A minibinder against an oxidoreductase-like domain-containing protein

The starting design was an 80-residue minibinder that laid two helices and their connecting loop against an oxidoreductase-like domain-containing protein from Betaproteobacteria.

Target, possibly one domain of the protein: MPAVTEPLLADLPAARATFDALQRRARDAGVVLRAPPPEPVGCCGRGCNGCVWEGFYAAATWWRDDALQQLDG

Starting design: NRMARIIKRNIRLYKIQLKKPALSAEMIEEMVDLLKLALRRELRRNRGDKRLIRRLRRLERRLKRVERELERKKAREAAQ

The predicted pose of the binder on its target:
């Protein structure tokens, strides 16, 4: 994919900042967004096969892309 | 395609998570819903790439199997 594609979310502070910013933009624009994915409890280390945090960051990225599509249109 | 690899990896992840008794079926379902959005987006973005479209549709069929497994797990747990 070209470099213009939005980066994947890969850490919790970045995901939280993204959720907060887009939810604020949606509120200001009167747009209703789906709820962000819930943060898991458990394994968050590298080397965990099937780690729930890997799934969370993928879901957070997909939530962001969907929210941006609704807001930027 | 990097996104197709991420999608495939997460389908496998959710299949594993369904076998674990401690995880919420509701949580898994929410993540599956977001994965479905990603699949639809990739199908739209790559309409001209026949190989990638075939791979993405194969992944879609795998995801439908995971959804049926999710429904069965919810029904079994409700019966207990």
């Amino acid at each position: 994919m070209p470099a213009v594609t939005e980066p994947l979310l890969a850490d919790l502070p970045a995901a939280r900042a993204t959720f907060d910013a887009l939810q604020r933009r949606a509120r200001d624009a009167g747009v209703v967004l789906r709820a962000p994915p819930p943060e898991p409890v458990g394994c968050c280390g590298r080397g965990c096969n099937g780690c729930v945090w890997e799934g969370f960051y993928a879901a957070a990225t997909w939530w962001r892309d969907d929210a941006l599509q609704q807001l930027d249109g | 395609n990097r996104m197709a690899r991420i999608i495939k990896r997460n389908i496998r992840l959710y299949k594993i998570q369904l076998k674990k008794p401690a995880l919420s079926a509701e949580m898994i379902e929410e993540m599956v819903d977001l994965l479905k959005l990603a699949l639809r987006r990739e199908l739209r973005r790559n309409r001209g790439d026949k190989r990638l479209i075939r791979r993405l549709r194969r992944l879609e069929r795998r995801l439908k199997r995971v959804e049926r497994e999710l429904e069965r797990k919810k029904a079994r747990e409700a019966a207990q």

The binder's first helix met target L8, G50 and E54, and its loop touched target V52. The second helix ran from target P37, P38 and P40 to target D65, D66 and Q69. Both helices leaned on target W62. All structures and effects reported here were computed, not measured. Residues belong to the binder unless marked as the target's.

1. Swapping L to D at position 13 and L to I at position 35 greatly weakened predicted affinity. L13, in the first helix, had rested on target G50, and L35, in the second, on target W62. The design could not be placed reliably. Burying a carboxylate against glycine may have been costly, though the swaps were not separated.

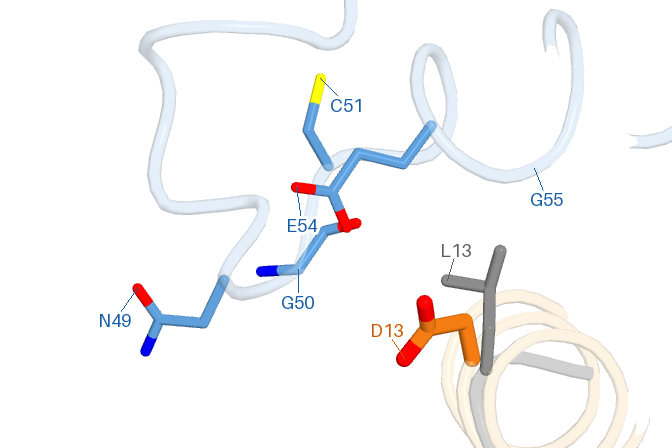
L to D at position 13 near target G50, C51 and E54, with the old side chain gray, the new one orange and target residues blue. Dashes in these pictures mark polar contacts in a single prediction; a bond that most other predictions lack is treated as absent in the text.

2. In silico, L to H at position 13 with Q to H at position 17 lowered affinity. Both original residues had met target G50, L13 by packing and Q17 through a hydrogen bond to its backbone. No dependable pose emerged, but rigid, polar histidine may have been a poor substitute in either role.

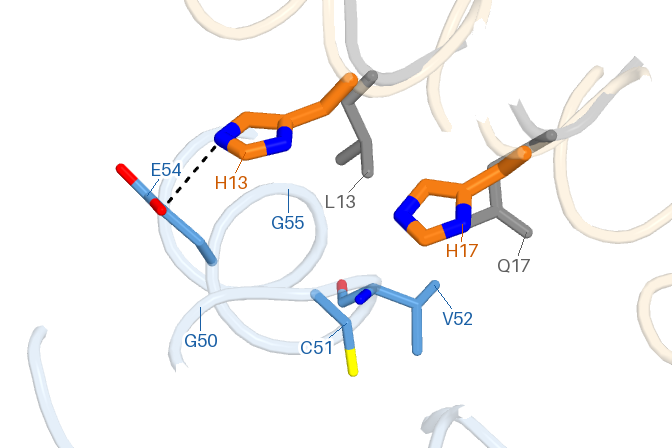
L to H at position 13 and Q to H at position 17, near target G50, C51 and V52.

3. For R to P at position 12 with E to L at position 30, the prediction was far worse binding. R12 had made no lasting target contact, while E30 had lain against target P38. The new placement was uncertain. Proline probably disrupted the first helix, although the swap at position 30 could also have contributed.

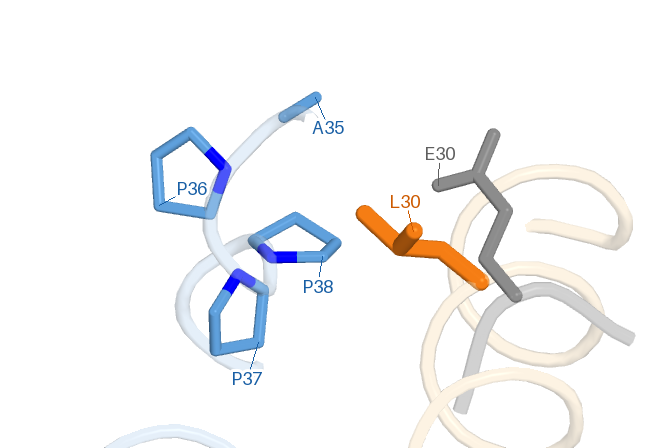
E to L at position 30, beside target P36, P37 and P38.

4. The design with R to K at position 12 and L to F at position 13 showed sharply reduced binding in the model. Only L13 had held a steady contact, with target G50, and the new contacts could not be established. Since lysine kept the charge, an ill-fitting aromatic ring seemed the likelier cause.

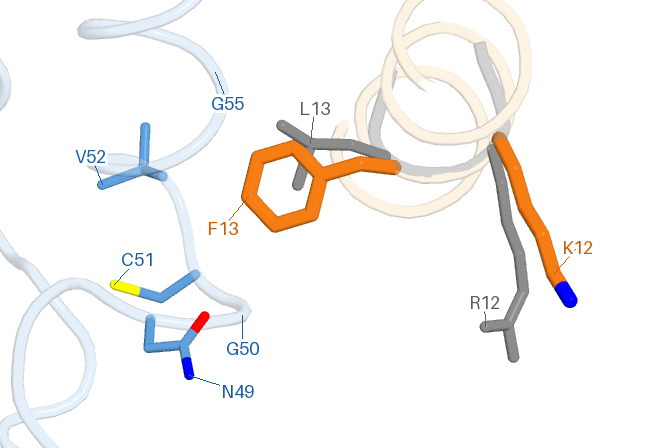
R to K at position 12 and L to F at position 13, near target N49, G50 and C51.

5. The computed effect of N to E at position 10 with L to A at position 13 was strongly unfavorable. N10 had sat against target W62 and L13 against target G50. With no trustworthy pose, the explanation remained an inference: alanine offered less packing surface, and glutamate brought charge to an aromatic contact.

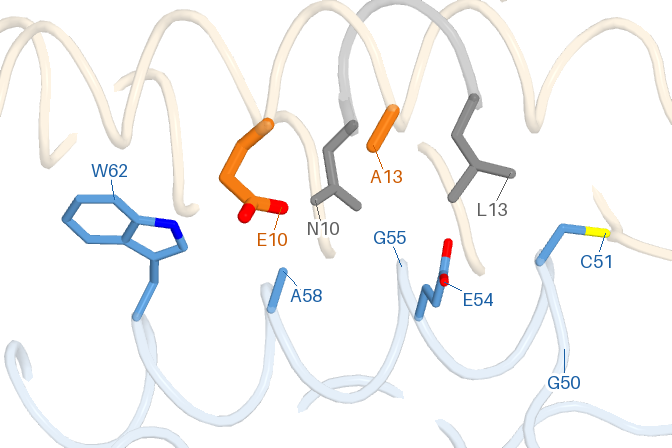
N to E at position 10 and L to A at position 13, with target G50, E54 and W62.

6. Swapping I to E at position 6 and L to Y at position 35 greatly weakened predicted affinity. I6, in the first helix, had touched target L8, and L35 had touched target W62. No clear binding mode was found. Charge at the first hydrophobic contact or bulk at the second could have been responsible.

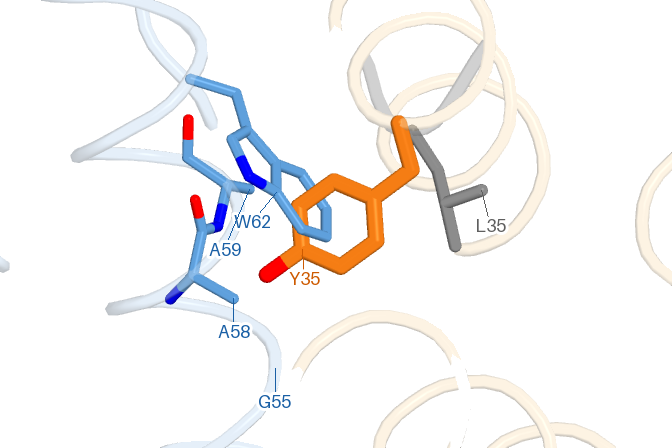
L to Y at position 35, overlaid on the incumbent's pose near target A58, A59 and W62.

7. In silico, I to Y at position 6 with Y to L at position 14 lowered affinity steeply. I6 had met target L8, whereas Y14, also in the first helix, had only grazed target G55 and W62. The pose was unresolved, leaving both crowding at position 6 and loss of the ring at position 14 plausible.

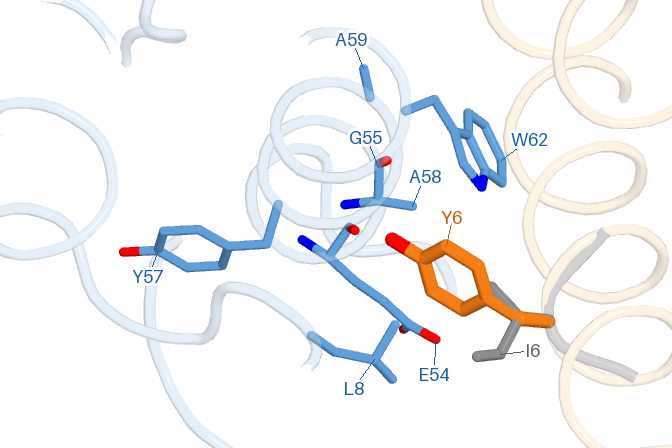
I to Y at position 6, overlaid on the incumbent's pose near target L8, A58 and W62.

8. For I to W at position 6 with R to Q at position 44, modelled binding worsened greatly. I6 had contacted target L8, and R44, in the second helix, had hydrogen-bonded to target Q69. The model gave no firm placement. Tryptophan may have been too large, or glutamine too short to keep the bond.

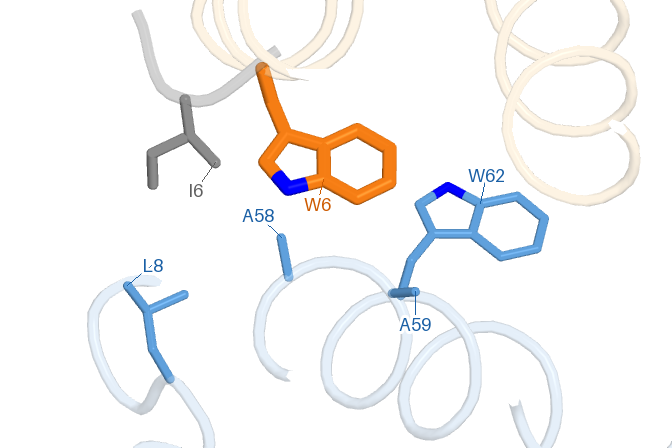
I to W at position 6, with target L8, A58 and W62.

9. The design with Y to L at position 14 and Q to M at position 17 showed much reduced predicted binding, leaving the start as the incumbent. Its geometry was uncertain. Methionine could not have replaced Q17's hydrogen bond to the target G50 backbone, and leucine may have missed Y14's light contacts with target G55 and W62.

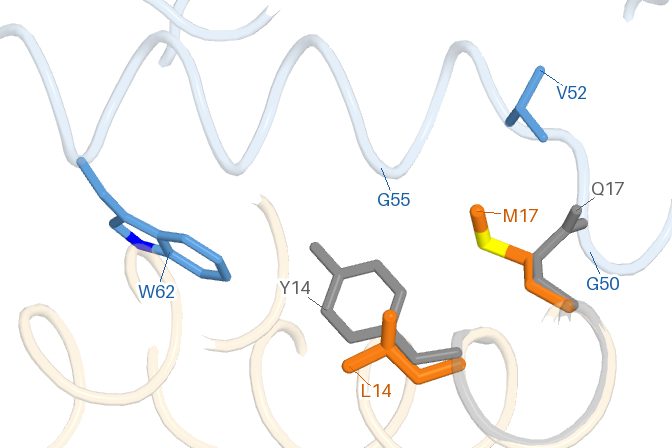
Y to L at position 14 and Q to M at position 17, overlaid on the incumbent's pose near target G50, G55 and W62.

10. The computed effect of I to V at position 6 with L to I at position 23 was favorable, and both swaps entered the incumbent. Where I6 had packed against target L8, the smaller V6 only brushed target L8, A58 and W62. I23 kept the loop's contact with target V52, and L13 gained one with target E54. The first helix may have settled more comfortably, but neither swap could be credited alone.

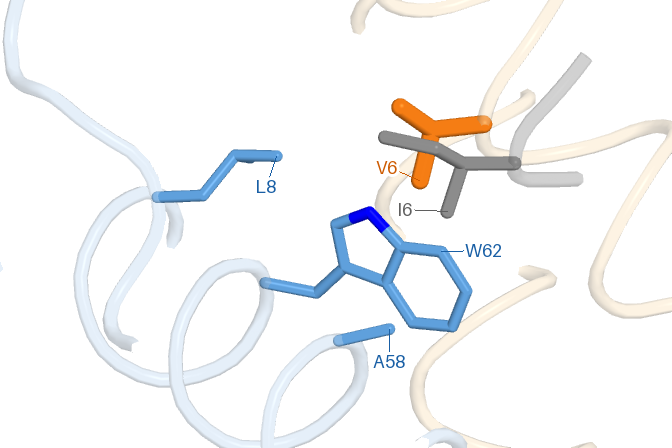
I to V at position 6, with target L8, A58 and W62.

11. Swapping V to Y at position 6 and L to I at position 35 left predicted affinity far below the new incumbent's. V6 had skimmed target L8, A58 and W62, and L35 had rested on that same tryptophan. No reliable pose resulted. The loss echoed the earlier aromatics at position 6, suggesting limited room, although I35 had also appeared in a losing design.

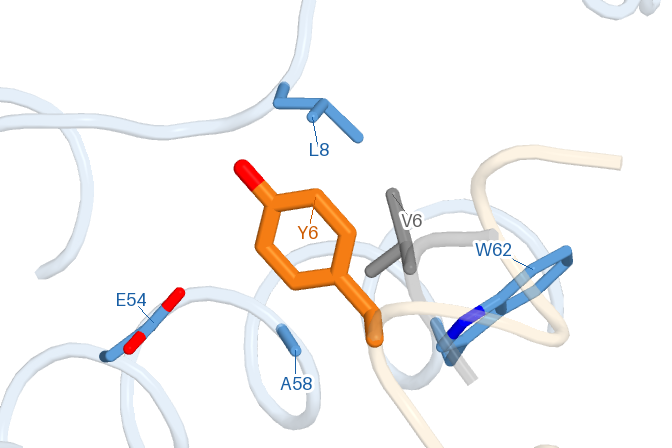
V to Y at position 6, near target L8, E54, A58 and W62.

12. In silico, M to W at position 27 with L to V at position 35 raised affinity, and this design became the incumbent. M27, in the second helix, had touched target P40. W27 spread across target P38, P40 and V52 and hydrogen-bonded to the target P38 backbone. V35 stayed on target W62, which V6 and I7 now met and L34 left. M31 shifted from target F56 to target P38, and L13 lost target E54. An indole suits proline rings and can donate a hydrogen bond, making W27 a plausible contributor, though it was never tried alone.

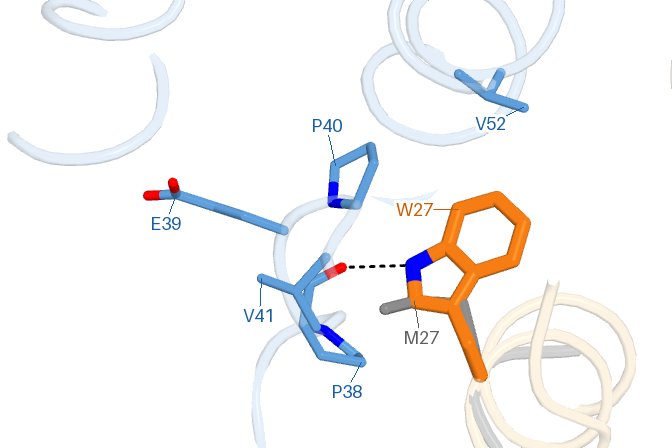
M to W at position 27, with target P38, P40 and V52.

13. For R to V at position 2 with Y to S at position 14, the prediction was far worse binding. Position 2 had no persistent contact before or after. Y14 had lightly touched target G55 and F56, while S14 held no steady contact. Q17 lost its packing against target V52, and L13 regained target E54. These modest changes did not readily explain so large a drop, though the tyrosine may have helped seat the helix.

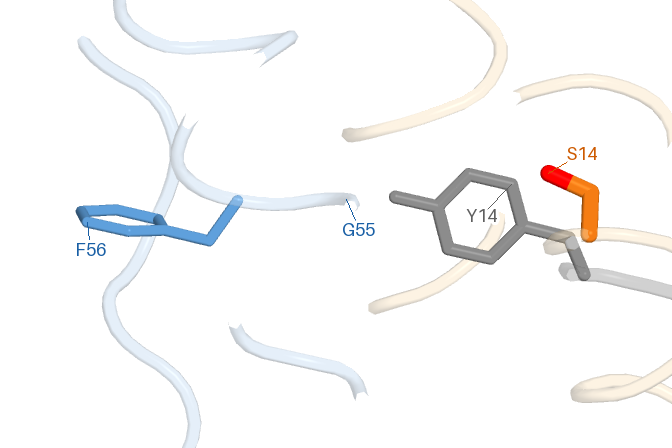
Y to S at position 14, beside target G55 and F56.

14. The design with I to L at position 23 and V to L at position 35 showed essentially unchanged predicted binding, so the incumbent stayed. I23 had by then only grazed target V52, whereas L23 packed against target C43 and V52. Position 35 kept target W62. Lost packing of R9 on target E54 and Q17 on target V52 may have offset the loop's gain.

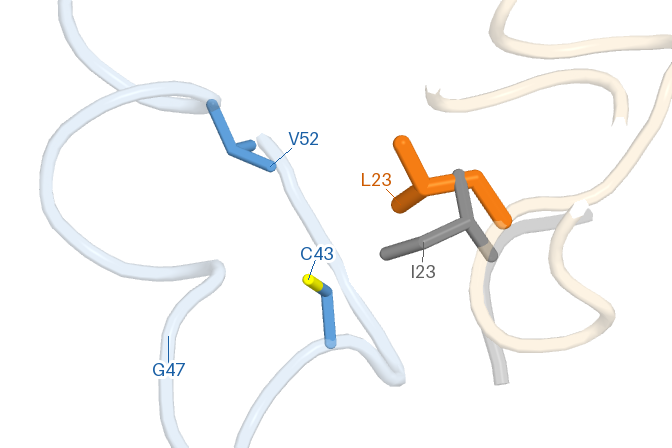
I to L at position 23, with target C43, G47 and V52.

15. The computed effect of V to L at position 35 with L to V at position 37 was favorable, and both swaps were carried forward. Position 35 remained on target W62. L37 had touched target R34 and D66, and V37 kept only the latter. Across the interface, Y14 gained packing and a backbone hydrogen bond at target G55, L13 reached target E54, and V6 lost target W62. The benefit may therefore have come from a small reseating of the binder.

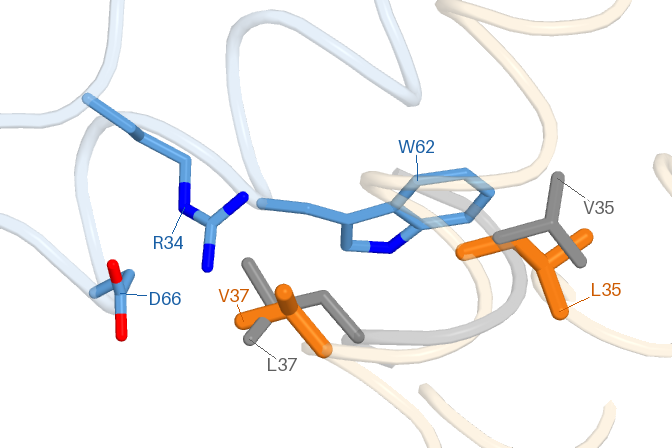
V to L at position 35 and L to V at position 37, with target R34, W62 and D66.

16. Swapping Q to V at position 17 and K to E at position 20 left predicted affinity about as it was, and neither swap was kept. V17 preserved Q17's packing on target V52 but not its hydrogen bond to the target C51 backbone. In the loop, K20 had brushed target C51, while E20 lay against target C44. I7 lost target W62, L13 lost target E54, and Y14 lost its bond to target G55. The new loop contact may have compensated.

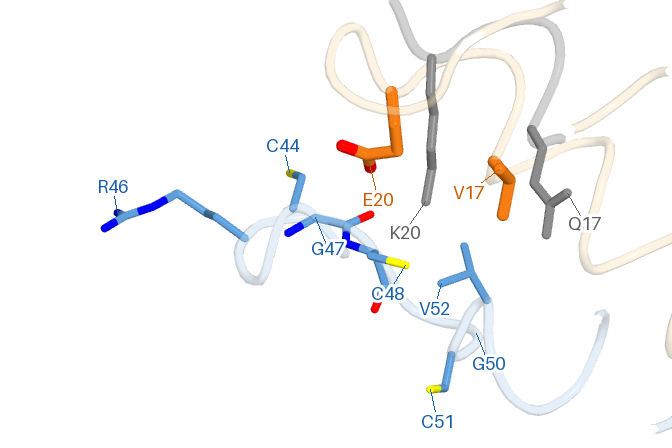
Q to V at position 17 and K to E at position 20, near target C44, C51 and V52.

Design 15 was the best overall, with far better predicted binding than the start. It differed by V6, I23, W27 and V37, position 35 having returned to leucine.

Final design: NRMARVIKRNIRLYKIQLKKPAISAEWIEEMVDLLKVALRRELRRNRGDKRLIRRLRRLERRLKRVERELERKKAREAAQ

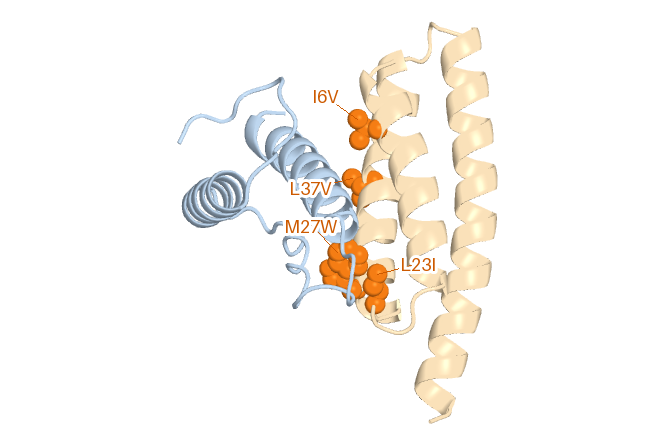
The final complex, with the target pale blue, the binder pale orange and side chains that differ from the start as orange spheres.

The predictions favored a largely nonpolar collar around target W62, supplied by M3, I7, N10, Y14, L34, L35 and A38. They also favored covering the target's proline-rich loop with W27, supported by E30, M31 and L34. Y14, Q17 and W27 hydrogen-bonded to the target backbone, and R9 formed a salt bridge with target E54.

Because swaps came in pairs, single-position preferences remained inferences. The better-ranked designs had a small aliphatic residue at position 6, leucine at 13, tyrosine at 14, isoleucine or leucine at 23, tryptophan at 27 and leucine or valine at 35, and the best had valine at 37. Position 17 accepted valine alongside E20, so its hydrogen bond appeared dispensable. The predictions argued against replacing L13 or Y14, placing an aromatic or glutamate at position 6, and putting proline in the first helix. Isoleucine and tyrosine at position 35 appeared only in losing designs, though always beside another suspect swap.